# A nanobody against a helical patch of chitooligosaccharide deacetylase

An aspartate sits on a helix of chitooligosaccharide deacetylase from Pseudomonadota, offering a negative charge beside a patch of leucine, proline and alanine. This surface is the target site for a nanobody binder. Every structure and outcome here is computed, and none has been confirmed by experiment.

Target sequence: MPDRRRWKPSPLIRGSMALHAAAALGAVAAPAGWPWALAAVVGNHALLGAVGLWPRSGLLGPNLTRLPAANAGLGQVGLCFDDGPDPAVTPAVLDLLDATGAKASFFCIGDRAALHPGIVRDIVRRGHGVENHTRRHPKSFATFGPSAIRREVGEAQRLLHDLTGRPPRFFKAPAGLRNPLLEPVLAEMGLRLTTWTRRGYDTVWRDPARVTRRLTRGLAAGDLLMLHDGSAARAASGRAVALEVLPVLLDQLSTRGLTAVSLDGVPNA

Starting nanobody: DVQLQASGGGSVQAGGSLRLSCVASQNNPFGPLSGWYRQVPGSQRERVALIILEYISYAGSVEGRFTISRDNAKNSIYLQMNNLKPEDSAVYYCRAQHGRIYWGQGTQVTVSS

In silico complex, binder last:
Amino acid sequence: MPDRRRWKPSPLIRGSMALHAAAALGAVAAPAGWPWALAAVVGNHALLGAVGLWPRSGLLGPNLTRLPAANAGLGQVGLCFDDGPDPAVTPAVLDLLDATGAKASFFCIGDRAALHPGIVRDIVRRGHGVENHTRRHPKSFATFGPSAIRREVGEAQRLLHDLTGRPPRFFKAPAGLRNPLLEPVLAEMGLRLTTWTRRGYDTVWRDPARVTRRLTRGLAAGDLLMLHDGSAARAASGRAVALEVLPVLLDQLSTRGLTAVSLDGVPNA
Amino acid sequence: DVQLQASGGGSVQAGGSLRLSCVASQNNPFGPLSGWYRQVPGSQRERVALIILEYISYAGSVEGRFTISRDNAKNSIYLQMNNLKPEDSAVYYCRAQHGRIYWGQGTQVTVSS
């Protein structure tokens, strides 16, 4: 279990709290103005919802979108694979990483990890990271209240810790979408919210060249890149498109003197 | 310690063919990663063809015209270049990875219009 950390509300959350207090006091002090108090609260909830639908935003709390400056100074690029394990894809990804000396972090869905515990252990044994991507990958995750969030994140956390012998340190929300209630739960569990610098869209795009261009446009040290070893679209070859992208991506990293790493070397917050 | 020797370059008219060869030092076959790259003066070295494990990848500009192959018994990789164009003129380098990355010395390919 990572050590829990103290939740520190972001400036947007603190301002939202102040707004609610002011609206409540205003409705008591001047009851005829209640429609303005309601409009302020509704508008604020709409704003918070919209920010939660912006995956790379830091307005709801800390959000790892790039590697820290120290890792970037070493010429490192973070490489993530989401939605696995998948027995048709994940072992081949591991073989490609081994072939090149690259490391990555795998954000596993708890239910899929439970079906393929040997693959999850193999990820760790080969020196990669295993991280939390919810128990069930619910599409409606951004609408969950605190108890539902704790259940989804906590069940995956316990399962992945049991399978690997170490607790996940990082968490990705389904599609990167969340609400303001997520960060307090992550703080409680010692997890860091993670998204990306660039994602490949390899769950929908079937052309490996298009995915590769998306990932490598502006490629620089400190980038955090995302592909999928689960739920990937199929290229014309019939293979998961990520398997046709990864060799080219690893080559581009190598020829530019960049090193693909997992998040294991990222300091705790 | 791996040494790579590239050969087979030369001059050819547009539309012609060449076959490049790269031989690795003994006991060091082209392992899980090998490939061909090219460089024109003043530009960065670019991928032409790559083998990683069972996966083969070509640059879009050469796909359908170039074919990479590997013969482990001869510790060699090859690049068959068909329908050559003047823009294919470059120094071609082979690459192998055996713990570390190794590069061949390069072989010049010149395609005249």

Numbering runs sequentially along each chain and follows no antibody scheme. The aspartate is the target's Asp251, which at the start forms a salt bridge with binder Arg95 and a hydrogen bond with binder Tyr37. The nanobody's CDR2 covers target Leu96, Ala99 and Pro247. Each mutant is made from, and compared with, the best design so far.

## Around Asp251 and Ala99

If you make p.Leu50Tyr in this binder, predicted binding goes down. Leu50, in CDR2, rests against target Asp251, whereas with tyrosine the complex cannot be modelled reliably. The ring may be too bulky for this spot, and leucine stays.

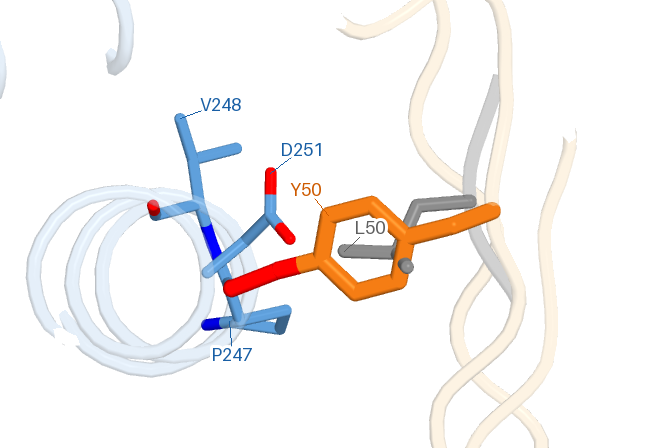
The p.Leu50Tyr mutation near target Pro247, Val248 and Asp251, with the old side chain gray, the new one orange and target residues blue. Each close-up shows one of several predicted models, with close polar atoms joined by dashes; a bond that most other predictions lack is treated as absent in the text.

The p.Leu33Met mutation is predicted to leave the binder holding the target more tightly. Leu33, in CDR1, only grazes target Thr100, while methionine settles against Asp251. Its longer, flexible chain probably reaches surface that branched leucine cannot. This mutant becomes the best design so far.

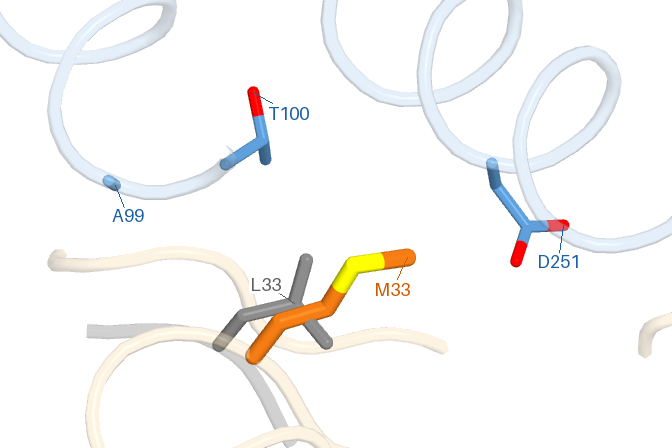
The p.Leu33Met mutation beside target Ala99, Thr100 and Asp251.

The p.Leu53His variant's predicted grip is far looser than before. Leu53, in CDR2, lies across target Asp95, Leu96 and Ala99. Histidine keeps only Ala99, and a new contact between binder Met33 and target Thr100 does not compensate. A flat, polar ring seems a poor cover for this largely nonpolar patch, so leucine is kept.

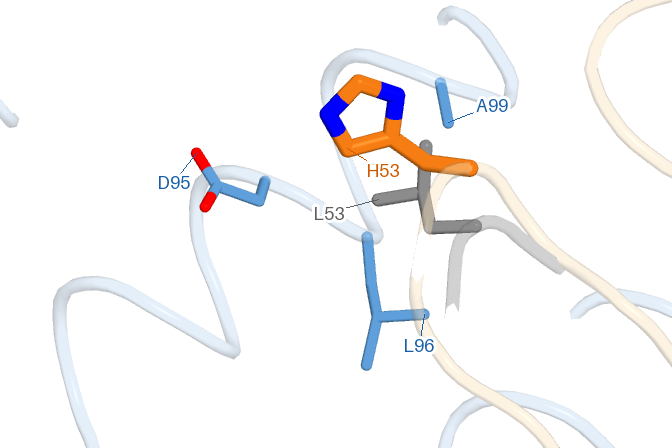
The p.Leu53His mutation beside target Asp95, Leu96 and Ala99.

If you make p.Met33Phe, computed binding stays about the same. Phenylalanine keeps methionine's contact with target Asp251 and adds Thr100. The position apparently has room for a ring, but the extra contact brings no clear benefit, and Met33 remains.

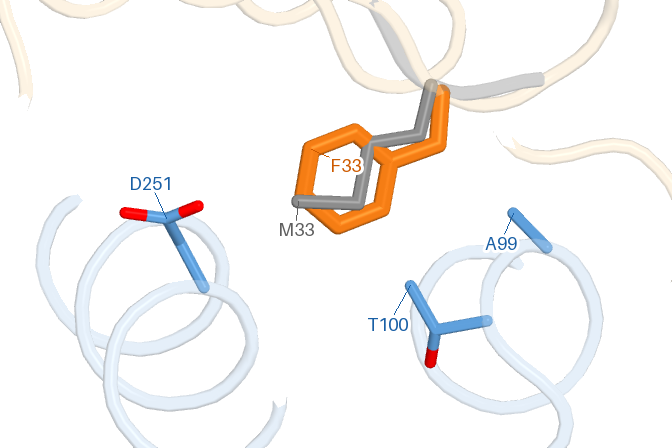
The p.Met33Phe mutation beside target Ala99, Thr100 and Asp251.

## CDR2 and the surface around Leu96

In the model, p.Ile52Val leaves the binder attached more tightly. In the best design so far, CDR2's Ile52 touches target Leu96, Thr100 and Pro247. Valine, one carbon smaller, gives up Thr100 and keeps the others. Trimming the side chain may let its neighbours seat more comfortably. Val52 is carried forward with Met33.

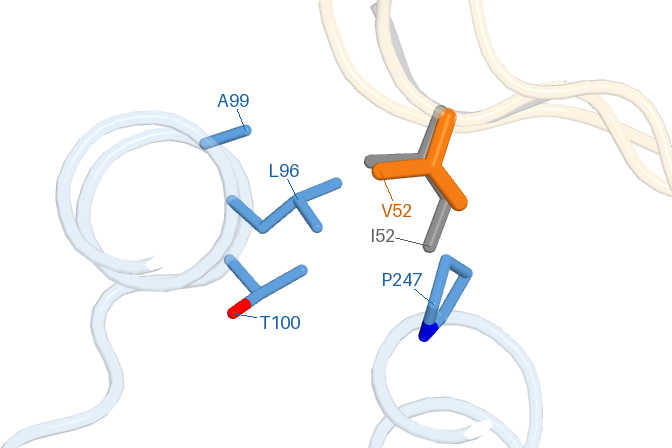
The p.Ile52Val mutation among target Leu96, Ala99, Thr100 and Pro247.

The p.Glu54Gly variant's grip is expected to be looser. Neither residue at this CDR2 position makes lasting contact with the target, so the contacts do not explain the loss. Glycine might make the loop too mobile. Glu54 stays.

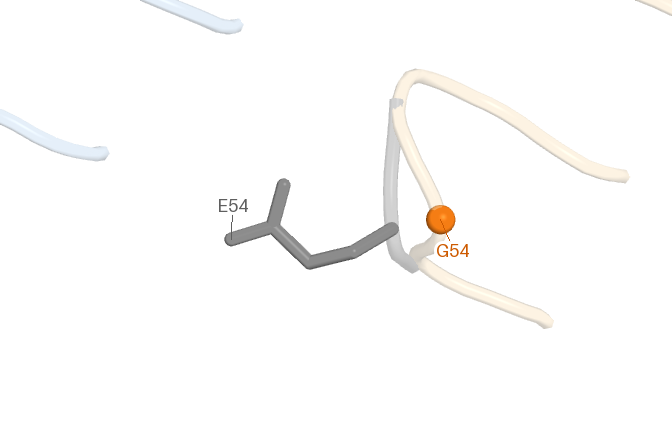
The p.Glu54Gly mutation, with no target residue near enough to draw.

If you make p.Phe30Leu and p.Val52Ile together, predicted binding drops. Position 30, in CDR1, has no persistent target contact with either side chain, while Ile52 regains target Thr100 alongside Leu96 and Pro247. The result agrees with the earlier preference for valine, though Leu30 may contribute. Neither mutation is kept.

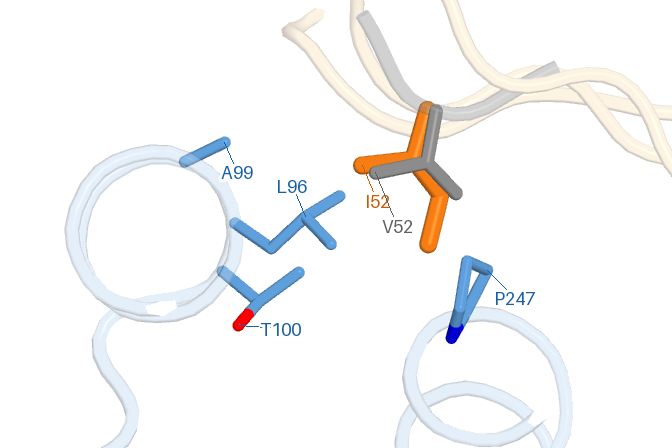
The p.Val52Ile mutation among target Leu96, Ala99, Thr100 and Pro247.

Together, p.Leu53Tyr and p.Tyr55Arg probably leave the binder holding less tightly, and it docks differently. CDR2's Tyr53 abandons leucine's contacts with target Asp95, Leu96 and Ala99 for Arg239 and Glu244. Tyr55 lies against target Leu96, Arg239 and Pro247, whereas Arg55 touches Pro208 and forms a salt bridge with Glu244. The new charge pair apparently cannot replace the lost nonpolar packing. The blame cannot be divided between the mutations, and both are dropped.

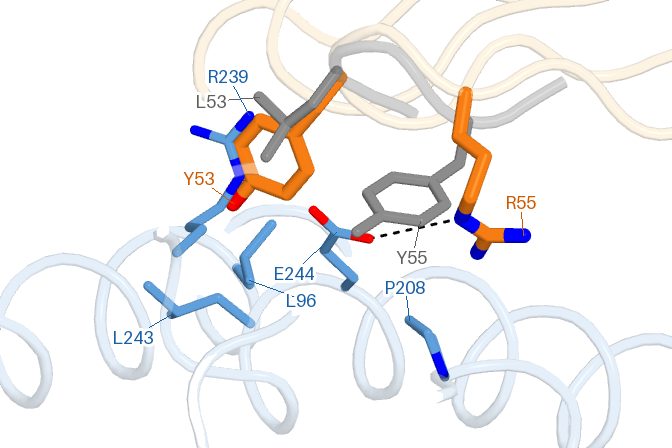
The p.Tyr55Arg and p.Leu53Tyr mutations, with the old binder laid onto the new pose, near target Leu96, Pro208, Arg239, Leu243 and Glu244.

## CDR1 and its neighbours

The variant with p.Met33Tyr and p.Val52Tyr has a far looser predicted grip. Met33 normally meets target Asp251 and Val52 meets Leu96 and Pro247, but this mutant finds no dependable placement. Since position 33 tolerates phenylalanine and position 52 prefers valine to isoleucine, crowding at 52 is a plausible cause, although neither tyrosine is tested alone. The pair is discarded.

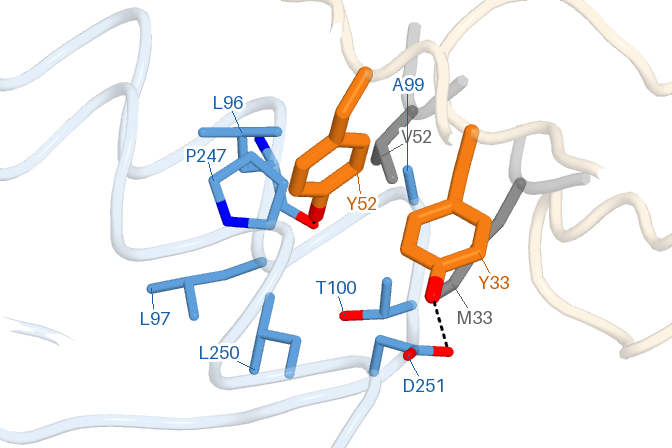
The p.Val52Tyr and p.Met33Tyr mutations near target Leu96, Ala99, Thr100, Pro247 and Asp251.

If you make p.Phe30Glu and p.Met33Leu, modelled binding goes down. Position 30 still has no steady partner on the target, and Leu33 loses methionine's contact with Asp251. Binder Pro32 also leaves target Ala99, while binder Leu50 picks up Val248. This fits the earlier advantage of methionine, but the glutamate's share is unknown. Both mutations are set aside.

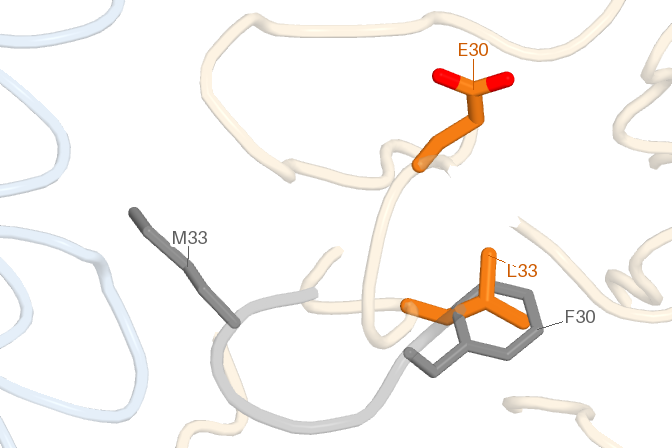
The p.Met33Leu and p.Phe30Glu mutations, with the old binder laid onto the new pose and no target residue near enough to draw.

Combining p.Pro29Ile and p.Pro32Lys is predicted to leave the binder holding more tightly. Position 29 makes no sustained target contact before or after, and Lys32 touches target Ala99 just as proline does. Elsewhere, binder Met33 gains target Thr100, and binder Gln97 recovers the hydrogen bond to Thr100's backbone seen at the start. Replacing the rigid prolines may let CDR1 settle better, though neither mutation can be credited alone. Both join Met33 and Val52 in the best design so far.

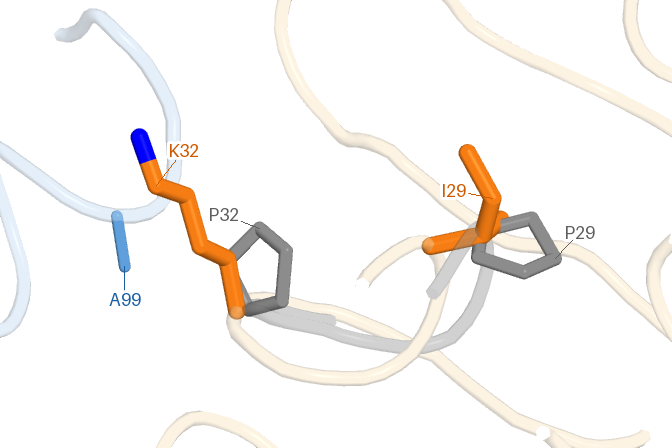
The p.Pro32Lys and p.Pro29Ile mutations, with target Ala99.

## Where CDR2 and CDR3 meet the helices

The variant with p.Tyr55Asp and p.Gln97His has a much looser computed grip. Tyr55 now spans target Leu96, Arg239, Leu243 and Pro247, and aspartate trades all this for a salt bridge with Arg239. In CDR3, Gln97 hydrogen-bonds to target Ser254 and the Thr100 backbone, while histidine merely leans on Thr100. Either loss could matter, and neither mutation is retained.

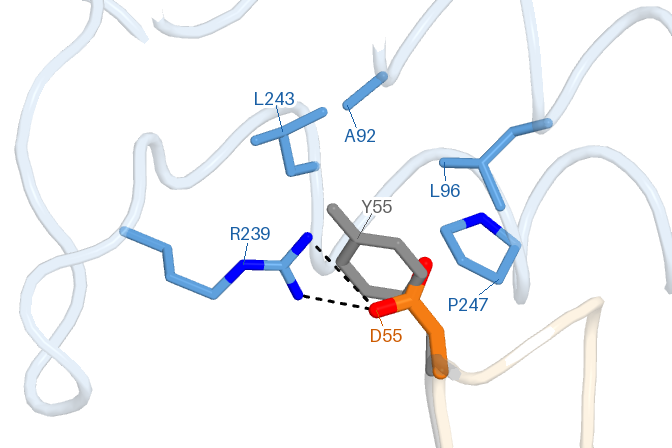
The p.Tyr55Asp mutation near target Ala92, Leu96, Arg239, Leu243 and Pro247.

If you make p.Leu53Tyr alone, predicted binding falls. Tyrosine keeps target Asp95 and Ala99 and adds a hydrogen bond to Asp98, but loses Leu96. Binder Tyr55 also slips off target Leu243 and Pro247, while binder Gln97 gains packing against Thr100. As with histidine, a ring here misses Leu96, which suggests that leucine's shape is worth more than an added polar contact. Leu53 stays.

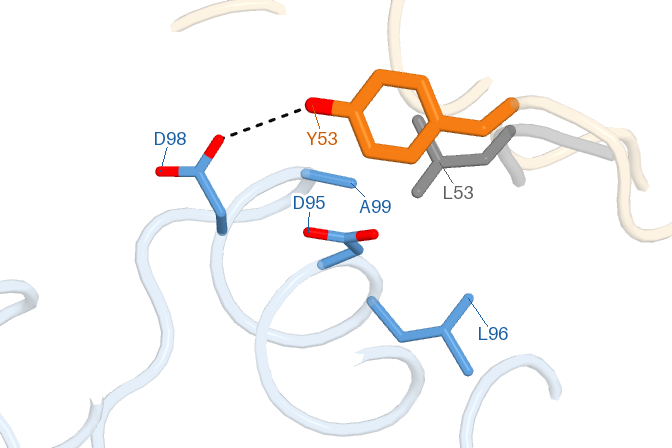
The p.Leu53Tyr mutation beside target Asp95, Leu96, Asp98 and Ala99.

Together, p.Leu50Tyr and p.Arg95Asn are expected to leave the binder holding far less tightly. Leu50 rests on target Asp251, and CDR3's Arg95 pairs with that charge and hydrogen-bonds to Ser254. The mutant yields no trustworthy pose. Short, neutral asparagine cannot form the salt bridge, but Tyr50 alone already unsettles the earlier complex, so the arginine's own value remains uncertain. Both mutations are rejected.

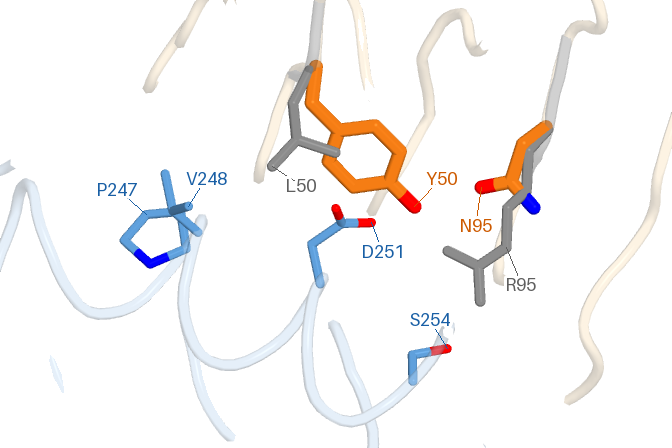
The p.Leu50Tyr and p.Arg95Asn mutations, with the variant laid onto the earlier design's pose, near target Pro247, Val248, Asp251 and Ser254.

The p.Leu50Ser variant's predicted grip is looser than before. Serine only brushes target Asp251, where leucine packs against it. Binder Met33 gains target Leu250, and binder Tyr37 and Arg95 gain Thr255, without making up the difference. With serine seemingly too small and tyrosine too large, Leu50 is retained.

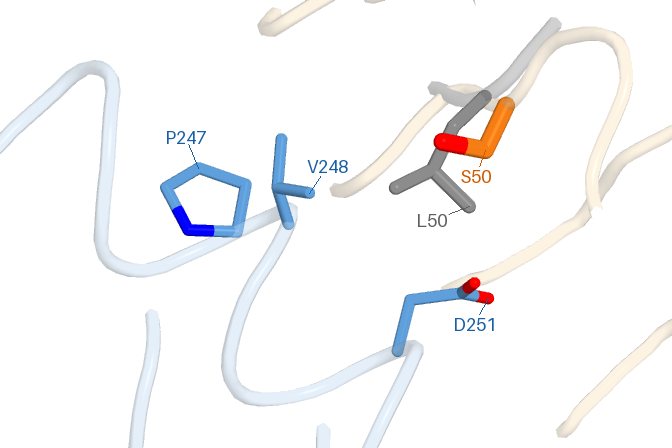
The p.Leu50Ser mutation near target Pro247, Val248 and Asp251.

## The interface as a whole

The best design overall carries p.Pro29Ile, p.Pro32Lys, p.Leu33Met and p.Ile52Val. Its interface is modelled with confidence, and its predicted binding is far better than that of the starting nanobody.

Final nanobody: DVQLQASGGGSVQAGGSLRLSCVASQNNIFGKMSGWYRQVPGSQRERVALIVLEYISYAGSVEGRFTISRDNAKNSIYLQMNNLKPEDSAVYYCRAQHGRIYWGQGTQVTVSS

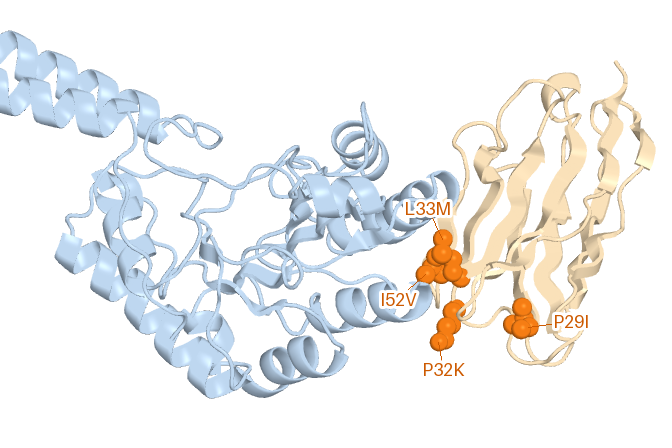
The whole final complex, with the target pale blue, the binder pale orange and side chains that differ from the start as orange spheres.

Around target Asp251, the predictions favor a medium-sized nonpolar side chain at binder position 50 and one with reach at 33, where methionine and phenylalanine do about equally well. Binder Tyr37, Arg95 and Gln97 supply the polar contacts with target Asp251, Ser254 and the Thr100 backbone, although none is tested alone.

Over target Leu96, Ala99 and Pro247, the predictions favor a compact valine at binder position 52 and leucine at 53, with Tyr55 covering the surface out to Leu243 and Arg239. In CDR1, they prefer Ile29 and Lys32, as a pair, to the prolines.

They argue against tyrosine or serine at 50, extra bulk at 52, polar rings at 53 and glycine at 54. Both mutants that put a charge at 55 also fare worse, each alongside another mutation. On this surface, a new salt bridge or hydrogen bond does not appear to repay lost nonpolar packing.